Designing a nanobody against an LprI family protein

The target is a lysozyme inhibitor LprI family protein from Agrobacterium cavarae. The site is a helical surface and an adjoining loop at the end of the chain.

Target sequence: MQFRKHALALFIVCASYSHGSPVGAASFDCSKADLAADEKTICENRALNDQDVKMATTFDILTQLMAMGSRDALKTEQSEWLKRRQTCEADVACLTKAYDERMVKLGEAFQSINRPL

Starting nanobody sequence: QVQLVESGGGLVQAGGSLRLSCAASRRTSGILIMAWFRQAPGKEREFVAKILWIVGLTTYGDSVKGRFTISRDKGKNTVYLQMDSLKPEDTAVYYCAALVRVRVRGSSEIIIYWGQGTQVTVSS

Predicted structure:
């Protein structure tokens, strides 16, 4: 799944259009020439890349496990979080904190799935 | 199709420790979550712990937080439950569960598999 400025716009516009569902090791394609400042920094920093892979993998699995209403809410939260991550630009500490905070929220979502089967 | 084999149960004194293991069939792919549940006589099955398989994210039931630790070894398709500071209230049959994505007739389904259970008895 790729989360770029264009992918973020696609999520916002997805109420109007159906977009593809990309999957990958990172949430966006590091090989593209038009990376935003946050994306370029994540690609160049192994620890941030590992955090992005963990976050994106967690998000993808959770969306597969949730009912439609909860899944839509999680997708909306993801889009809003990506906008906040973009405001970090190249600030490694800001990006690290953004990923740490997102993983807390994804953990809360994971906890909510553990109701008795 | 998927077999879960639990081990490590037994009798232990209060304050003691046990480690449970649950091995999924070696050829199992598509595991999303592995979890432990328990059921004491006359009570409903209670969630104990679960782990998101690929990334290792864990959550715990309130009654066991700080005392129990779930972990996994992906190479062995095995989940573990380390149980420390055991109390008589932890006495139960412990069940392993796996949430697995499988292909069924050209489509993809998520199926829950259960182990047979292993008895844990904590004496005072």
């Amino acid at each position: 799944m790729q989360f770029r400025k264009h992918a973020l716009a696609l999520f916002i516009v997805c109420a109007s259009y159906s977009h593809g569902s990309p999957v990958g090791a990172a949430s966006f394609d590091c090989s593209k020439a038009d990376l935003a400042a946050d994306e370029k920094t994540i690609c160049e920093n192994r620890a941030l890349n590992d955090q992005d892979v963990k976050m994106a993998t967690t998000f993808d699995i959770l969306t597969q496990l949730m009912a439609m209403g909860s899944r839509d809410a999680l997708k909306t939260e993801q889009s809003e979080w990506l906008k906040r991550r973009q405001t970090c630009e190249a600030d490694v500490a800001c990006l690290t904190k953004a990923y740490d905070e997102r993983m807390v929220k994804l953990g809360e979502a994971f906890q909510s799935i553990n109701r008795p089967l | 199709q998927v077999q879960l084999v639990e081990s490590g149960g037994g009798l232990v004194q209060a304050g003691g420790s046990l480690r449970l293991s649950c091995a999924a069939s070696r050829r199992t792919s598509g595991i999303l979550i592995m979890a432990w549940f328990r059921q004491a006589p006359g009570k409903e099955r209670e969630f104990v712990a679960k782990i998101l398989w690929i990334v290792g994210l864990t959550t715990y039931g309130d009654s066991v937080k700080g005392r129990f630790t779930i972990s996994r070894d992906k190479g062995k398709n095995t989940v573990y439950l380390q149980m420390d500071s055991l109390k008589p209230e932890d006495t139960a049959v412990y069940y392993c569960a796996a949430l697995v994505r499988v292909r069924v007739r050209g489509s993809s389904e998520i199926i829950i598999y259960w182990g047979q259970g292993t008895q844990v008895t904590v004496s005072s």

All structures and binding outcomes here are computed, not measured. Numbering runs sequentially along each chain and follows no antibody scheme.

At the start, the binder's CDR2 loop lies across the helices, and binder Ile33, Lys50, Leu52, Leu57 and Thr59 gather around target Phe110. Each round alters the best design so far, called the baseline.

1. Q: If Arg101Tyr is made in CDR3, does binding suffer?

A: Yes, predicted binding suffers greatly, so Arg101 stays. This binder arginine hydrogen-bonds to target Gln64, whereas the tyrosine variant cannot be placed reliably on the target. A rigid, neutral ring may be a poor substitute for a long, flexible, charged side chain.

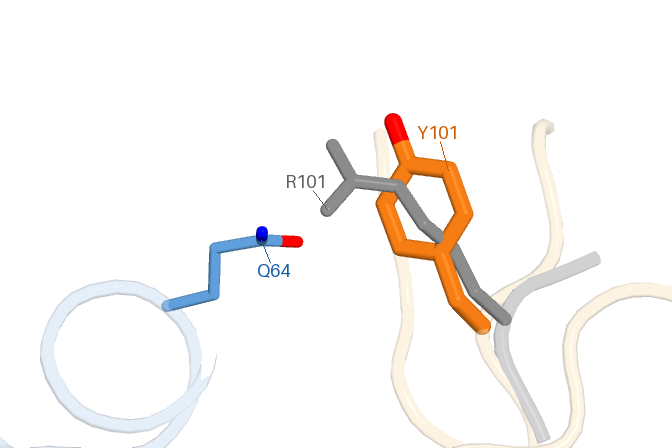
Arg101Tyr is overlaid on the earlier pose near target Gln64, with the old side chain gray, the new one orange and the target blue. Only one of the repeated predictions is pictured each time, with dashes for its possible hydrogen bonds; the text counts only contacts that most of the models share.

2. Q: Does Leu32Ile in CDR1 make the binder stick better?

A: Yes, predicted binding improves, and this becomes the baseline. Leucine only grazes target Ile61 and Leu65, while isoleucine rests against Leu65. Branching nearer the backbone may suit this hydrophobic patch, although binder Ile33 loses contact with target Leu65, and binder Leu52 with target Thr58.

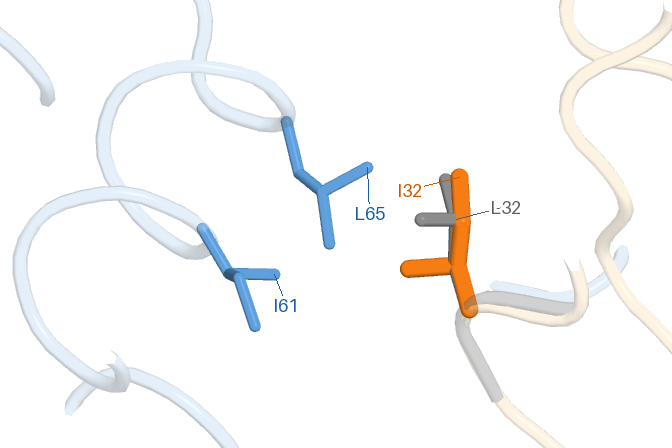
Leu32Ile is shown by target Ile61 and Leu65, with the old binder overlaid on the new pose.

3. Q: Is the nanobody a worse binder after Val55Tyr in CDR2?

A: Yes, it is predicted to bind worse, and Val55 stays. Both side chains touch target Lys54 and Thr57. Elsewhere, binder Leu99 takes over from Ile32 against target Leu65, and binder Leu57 and Thr59 lose target Gly107 and Phe110, respectively. The larger ring may unsettle the surrounding fit.

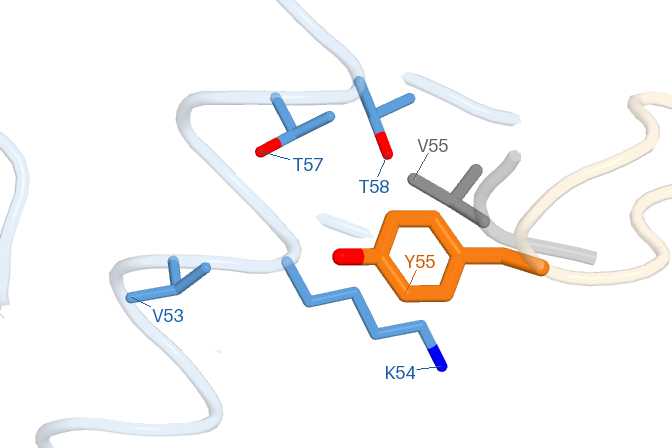
Val55Tyr is shown with target Val53, Lys54, Thr57 and Thr58.

4. Q: Does Ile110Phe in CDR3 disrupt association with the target?

A: No, modelled association is about the same, and the baseline stands. Binder Ile110 only brushes target Leu65. Phenylalanine makes fuller contact there, but with no clear benefit in this design.

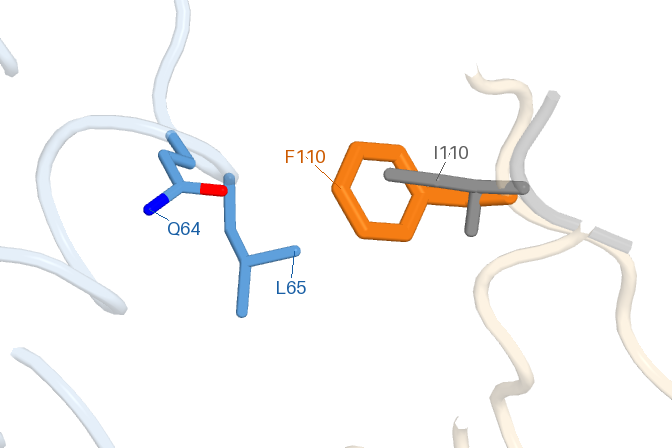
Binder Ile110Phe is shown with target Gln64 and Leu65.

5. Q: If Ser108Thr is made in CDR3, does binding suffer?

A: No, predicted binding holds steady, and the baseline is unchanged. Neither small polar residue keeps contact with the target, which may explain the tolerance. Binder Ile33 and Lys50 gain contacts with target Leu117, without evident advantage.

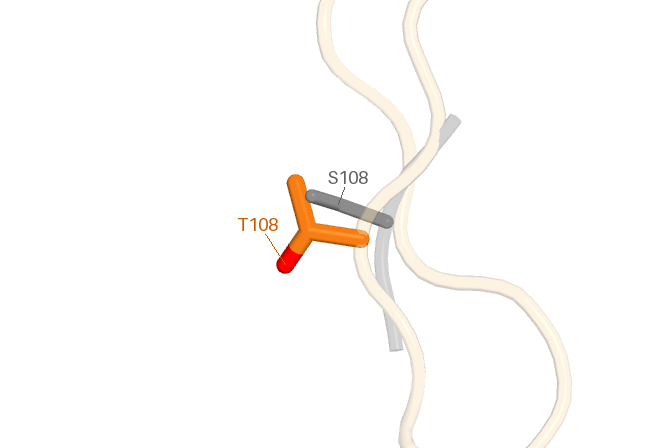
Ser108Thr is shown with no target residue near enough to draw.

6. Q: Does Leu52Phe in CDR2 make the binder stick better?

A: No, predicted binding is far worse, so Leu52 stays. The leucine sits against target Phe110 in the middle of the interface, and the variant has no dependable bound position. An aromatic ring may be too bulky here.

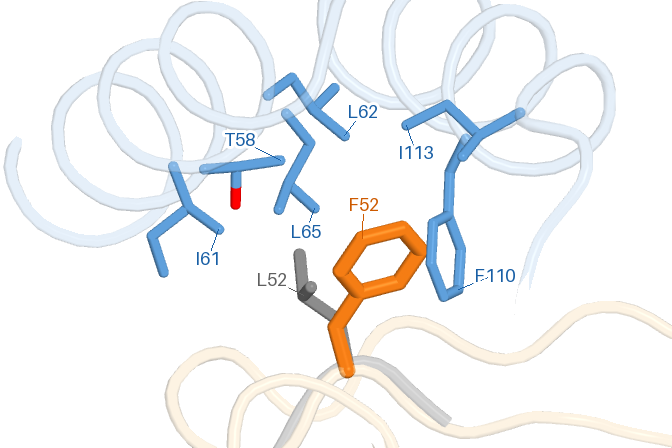
Leu52Phe is overlaid on the earlier pose among target Thr58, Ile61, Leu62, Leu65, Phe110 and Ile113.

7. Q: Is the nanobody a worse binder after Ile32Leu in CDR1 with Leu52Ile and Leu57Tyr in CDR2?

A: Yes, it is predicted to bind far worse, and all three are dropped. In the baseline, binder Ile32 meets target Leu65, binder Leu52 meets target Phe110, and binder Leu57 covers target Gly107 and Phe110. The variant yields no trustworthy complex. Reshaping two neighbors of target Phe110 may be costly, but no single replacement can be blamed.

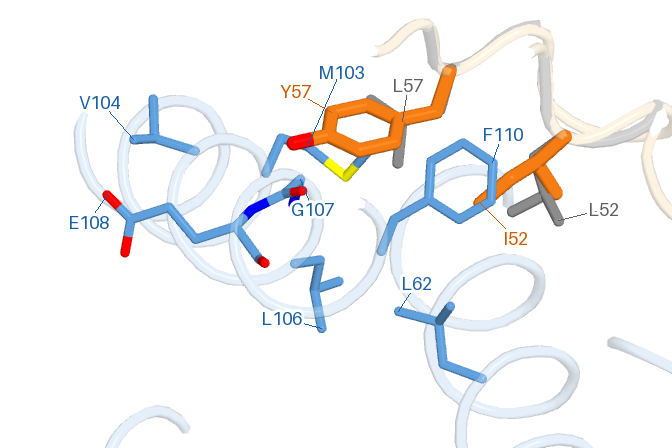
Leu57Tyr and Leu52Ile are overlaid on the earlier pose near target Leu62, Met103, Leu106, Gly107 and Phe110.

8. Q: Does Ile33Leu in CDR1 disrupt association?

A: Yes, modelled association weakens, and Ile33 stays. Both isomers lie against target Phe110, so the contacts do not explain the loss.

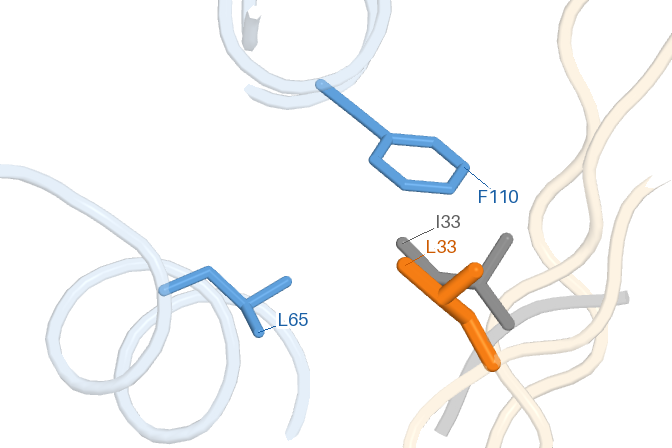
Ile33Leu is shown with target Leu65 and Phe110.

9. Q: If Leu57Phe in CDR2 is combined with Val102Thr and Ser108Thr in CDR3, does binding suffer?

A: No, predicted binding actually improves, and all three enter the baseline. Binder Phe57 keeps leucine's contacts with target Gly107 and Phe110 and adds Met103 and Leu106. Glycine has no side chain, so it plausibly leaves room for a flat ring on the helix. Binder positions 102 and 108 make no lasting target contact before or after.

The binder also shifts. Its Ile33 reaches target Leu117, its framework Phe47 meets target Pro116, and its Lys50 trades a hydrogen bond to the backbone of target Phe110 for one to that of Arg115. Binder Val55 loses target Thr57, and binder Thr59 loses target Phe110. Phe57 is a plausible contributor to the gain, but it is not tested alone.

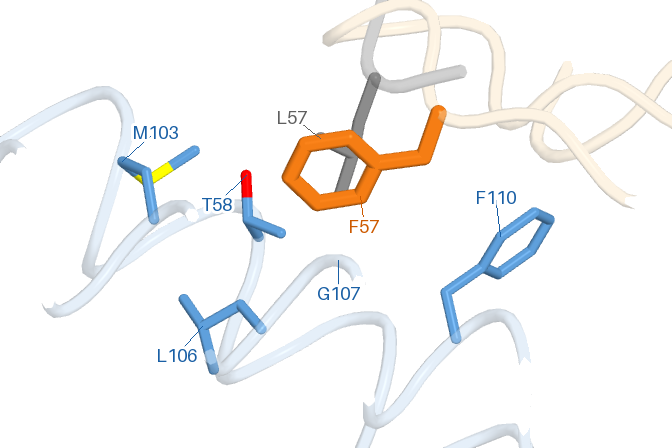
Leu57Phe is shown with target Thr58, Met103, Leu106, Gly107 and Phe110.

10. Q: Does Ile33Phe in CDR1, with Ile110Glu and Ile112Leu in CDR3, make the binder stick better?

A: No, predicted binding is far worse, and none is kept. Binder Phe33 retains target Phe110, but binder positions 33 and 112 both lose target Leu117, and binder Phe37 and Phe47 leave target Pro116. Binder Glu110 only skims target Gln64 and Leu65. A looser hold on the target's terminal loop may be responsible, though the individual effects cannot be separated.

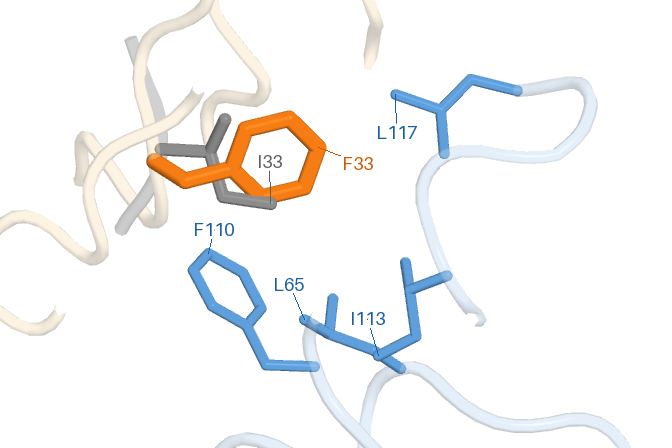
Ile33Phe is shown with target Leu65, Phe110, Ile113 and Leu117.

11. Q: Is the nanobody a worse binder after Leu52Phe than the current baseline is?

A: Yes, it is predicted to bind far worse, so Leu52 again stays. This time the ring keeps target Phe110 and adds target Thr58 and Ile61. These contacts do not explain the loss, although crowding would fit both this result and round 6. Touching more residues need not mean fitting better.

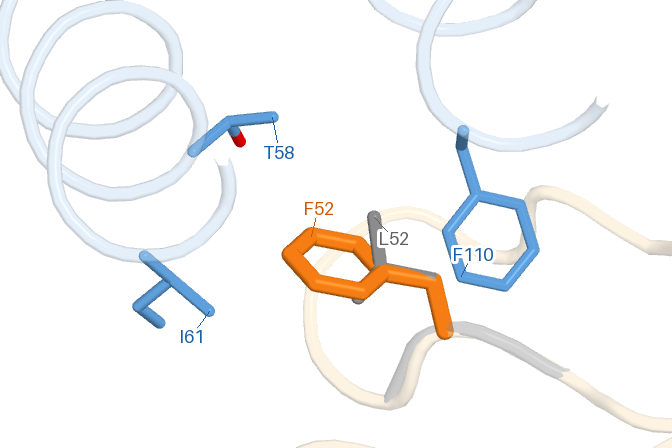
Leu52Phe is shown by target Thr58, Ile61 and Phe110, with the old binder overlaid on the new pose.

12. Q: Do Lys50Leu and Phe57Met in CDR2, with Ala97Leu in CDR3, disrupt association?

A: Yes, modelled association is severely disrupted, and the baseline stands. No reliable bound arrangement emerges. Leucine cannot supply the hydrogen bonds that binder Lys50 makes to the backbone of target Arg115 and Pro116. Methionine removes the ring lying along the target helix, and Ala97Leu adds bulk beside target Leu117. Any of these could contribute.

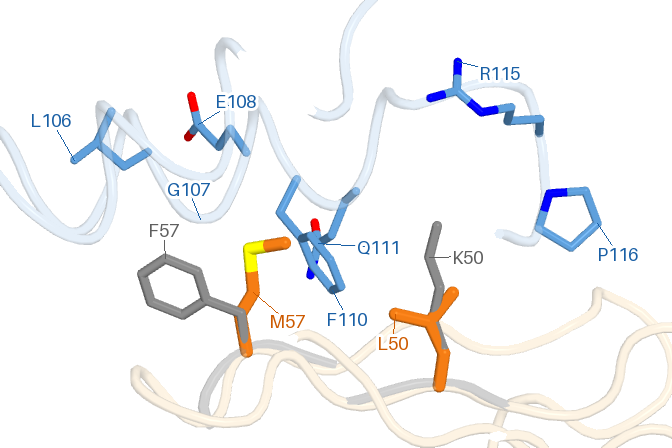
Lys50Leu and Phe57Met are overlaid on the earlier pose near target Leu106, Gly107, Phe110, Gln111, Arg115 and Pro116.

13. Q: If Ile112Tyr is made in CDR3, does binding suffer?

A: Yes, predicted binding suffers greatly, and Ile112 stays. Tyrosine still touches target Leu117, but binder Lys50 loses its hydrogen bonds to target Arg115 and Pro116, and the backbone of binder Thr58 loses its bond to target Gln111. The larger side chain may push the target's loop out of alignment.

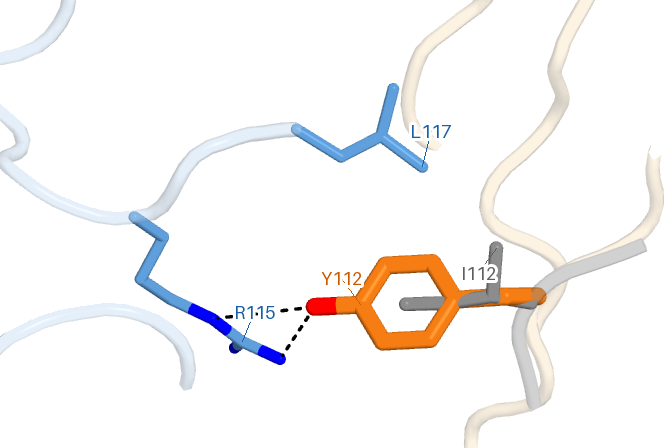
Ile112Tyr is shown with target Arg115 and Leu117.

14. Q: Does Ile33Phe alone make the binder stick better?

A: No, predicted binding is far worse, so Ile33 stays. Isoleucine bridges target Phe110 and Leu117, while the ring keeps only Leu117. Binder Lys50 switches from the backbone of target Arg115 and Pro116 to that of Ile113, and binder Phe47 leaves target Pro116. With round 8, this suggests that both size and branching matter here.

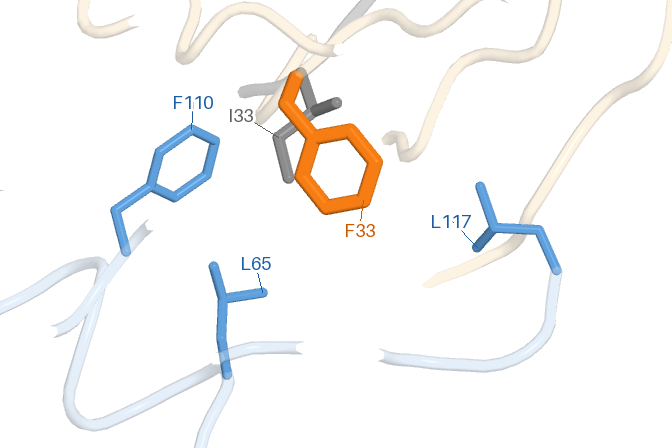
Ile33Phe is shown with target Leu65, Phe110 and Leu117.

15. Q: Is the nanobody a worse binder after Ile110Phe than the current baseline is?

A: No, it is predicted to bind better, and this becomes the baseline. Binder Ile110 scarcely reaches target Gln64, whereas the ring lies against Gln64 and Leu65. Binder Ile32 also gains target Ile61, and binder Lys50 settles against target Pro116. The same replacement is neutral in round 4, so the shift in round 9 may have positioned the ring to cover more of this helix.

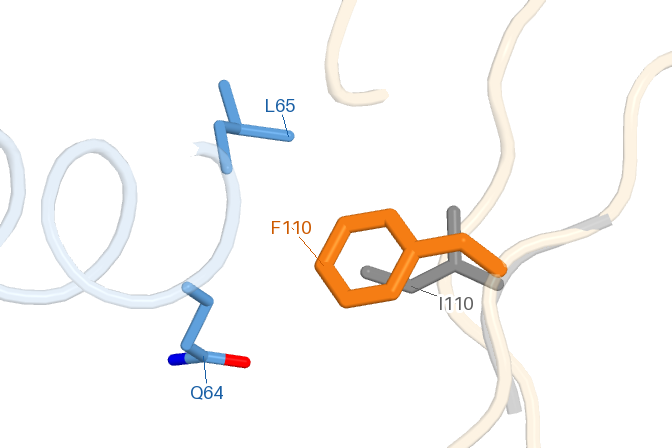
Binder Ile110Phe is shown beside target Gln64 and Leu65.

16. Q: Does Ile31Thr in CDR1 disrupt association?

A: No, modelled association is essentially unaffected, and the baseline keeps Ile31. Neither residue stays in contact with the target, which probably explains why the added polarity matters little.

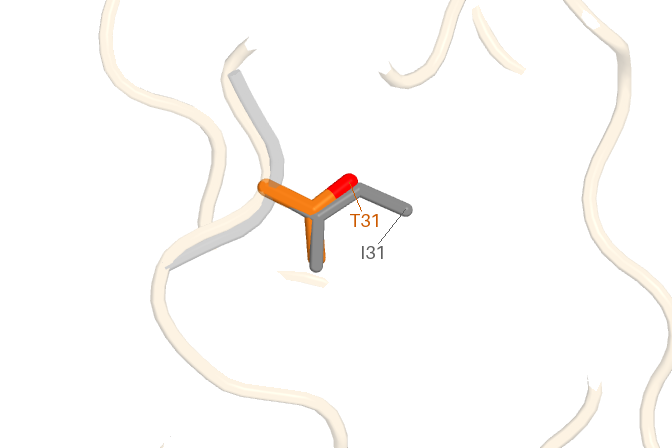
Ile31Thr is shown with no target residue near enough to draw.

The best design comes from round 15 and carries Leu32Ile, Leu57Phe, Val102Thr, Ser108Thr and Ile110Phe. It is predicted to bind far better than the start, with a confidently modelled interface.

Final sequence: QVQLVESGGGLVQAGGSLRLSCAASRRTSGIIIMAWFRQAPGKEREFVAKILWIVGFTTYGDSVKGRFTISRDKGKNTVYLQMDSLKPEDTAVYYCAALVRTRVRGSTEFIIYWGQGTQVTVSS

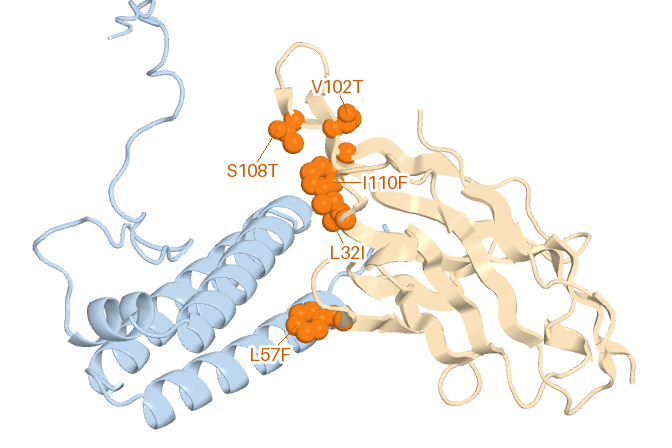
The final complex shows the target in pale blue and the binder in pale orange, with side chains that differ from the start as orange spheres.

For this target, the predictions favor a closely fitted aliphatic center: binder Ile33 and Leu52 against target Phe110, and binder Ile33 and Ile112 against target Leu117. Around it, the favored design lays binder Phe57 over target Gly107 and its hydrophobic neighbors, binder Phe110 over target Gln64 and Leu65, and framework Phe37 and Phe47 against target Pro116. The branched binder Ile32 suits target Ile61 and Leu65.

The predictions also favor keeping long, positive side chains at binder Lys50, which hydrogen-bonds to the backbone of the target's terminal loop, and binder Arg101, which ends in a salt bridge with target Asp60. They disfavor phenylalanine at binder positions 33 and 52, leucine at 33, and tyrosine at 55, 101 and 112, while positions 31 and 108, which make no steady contact, tolerate threonine.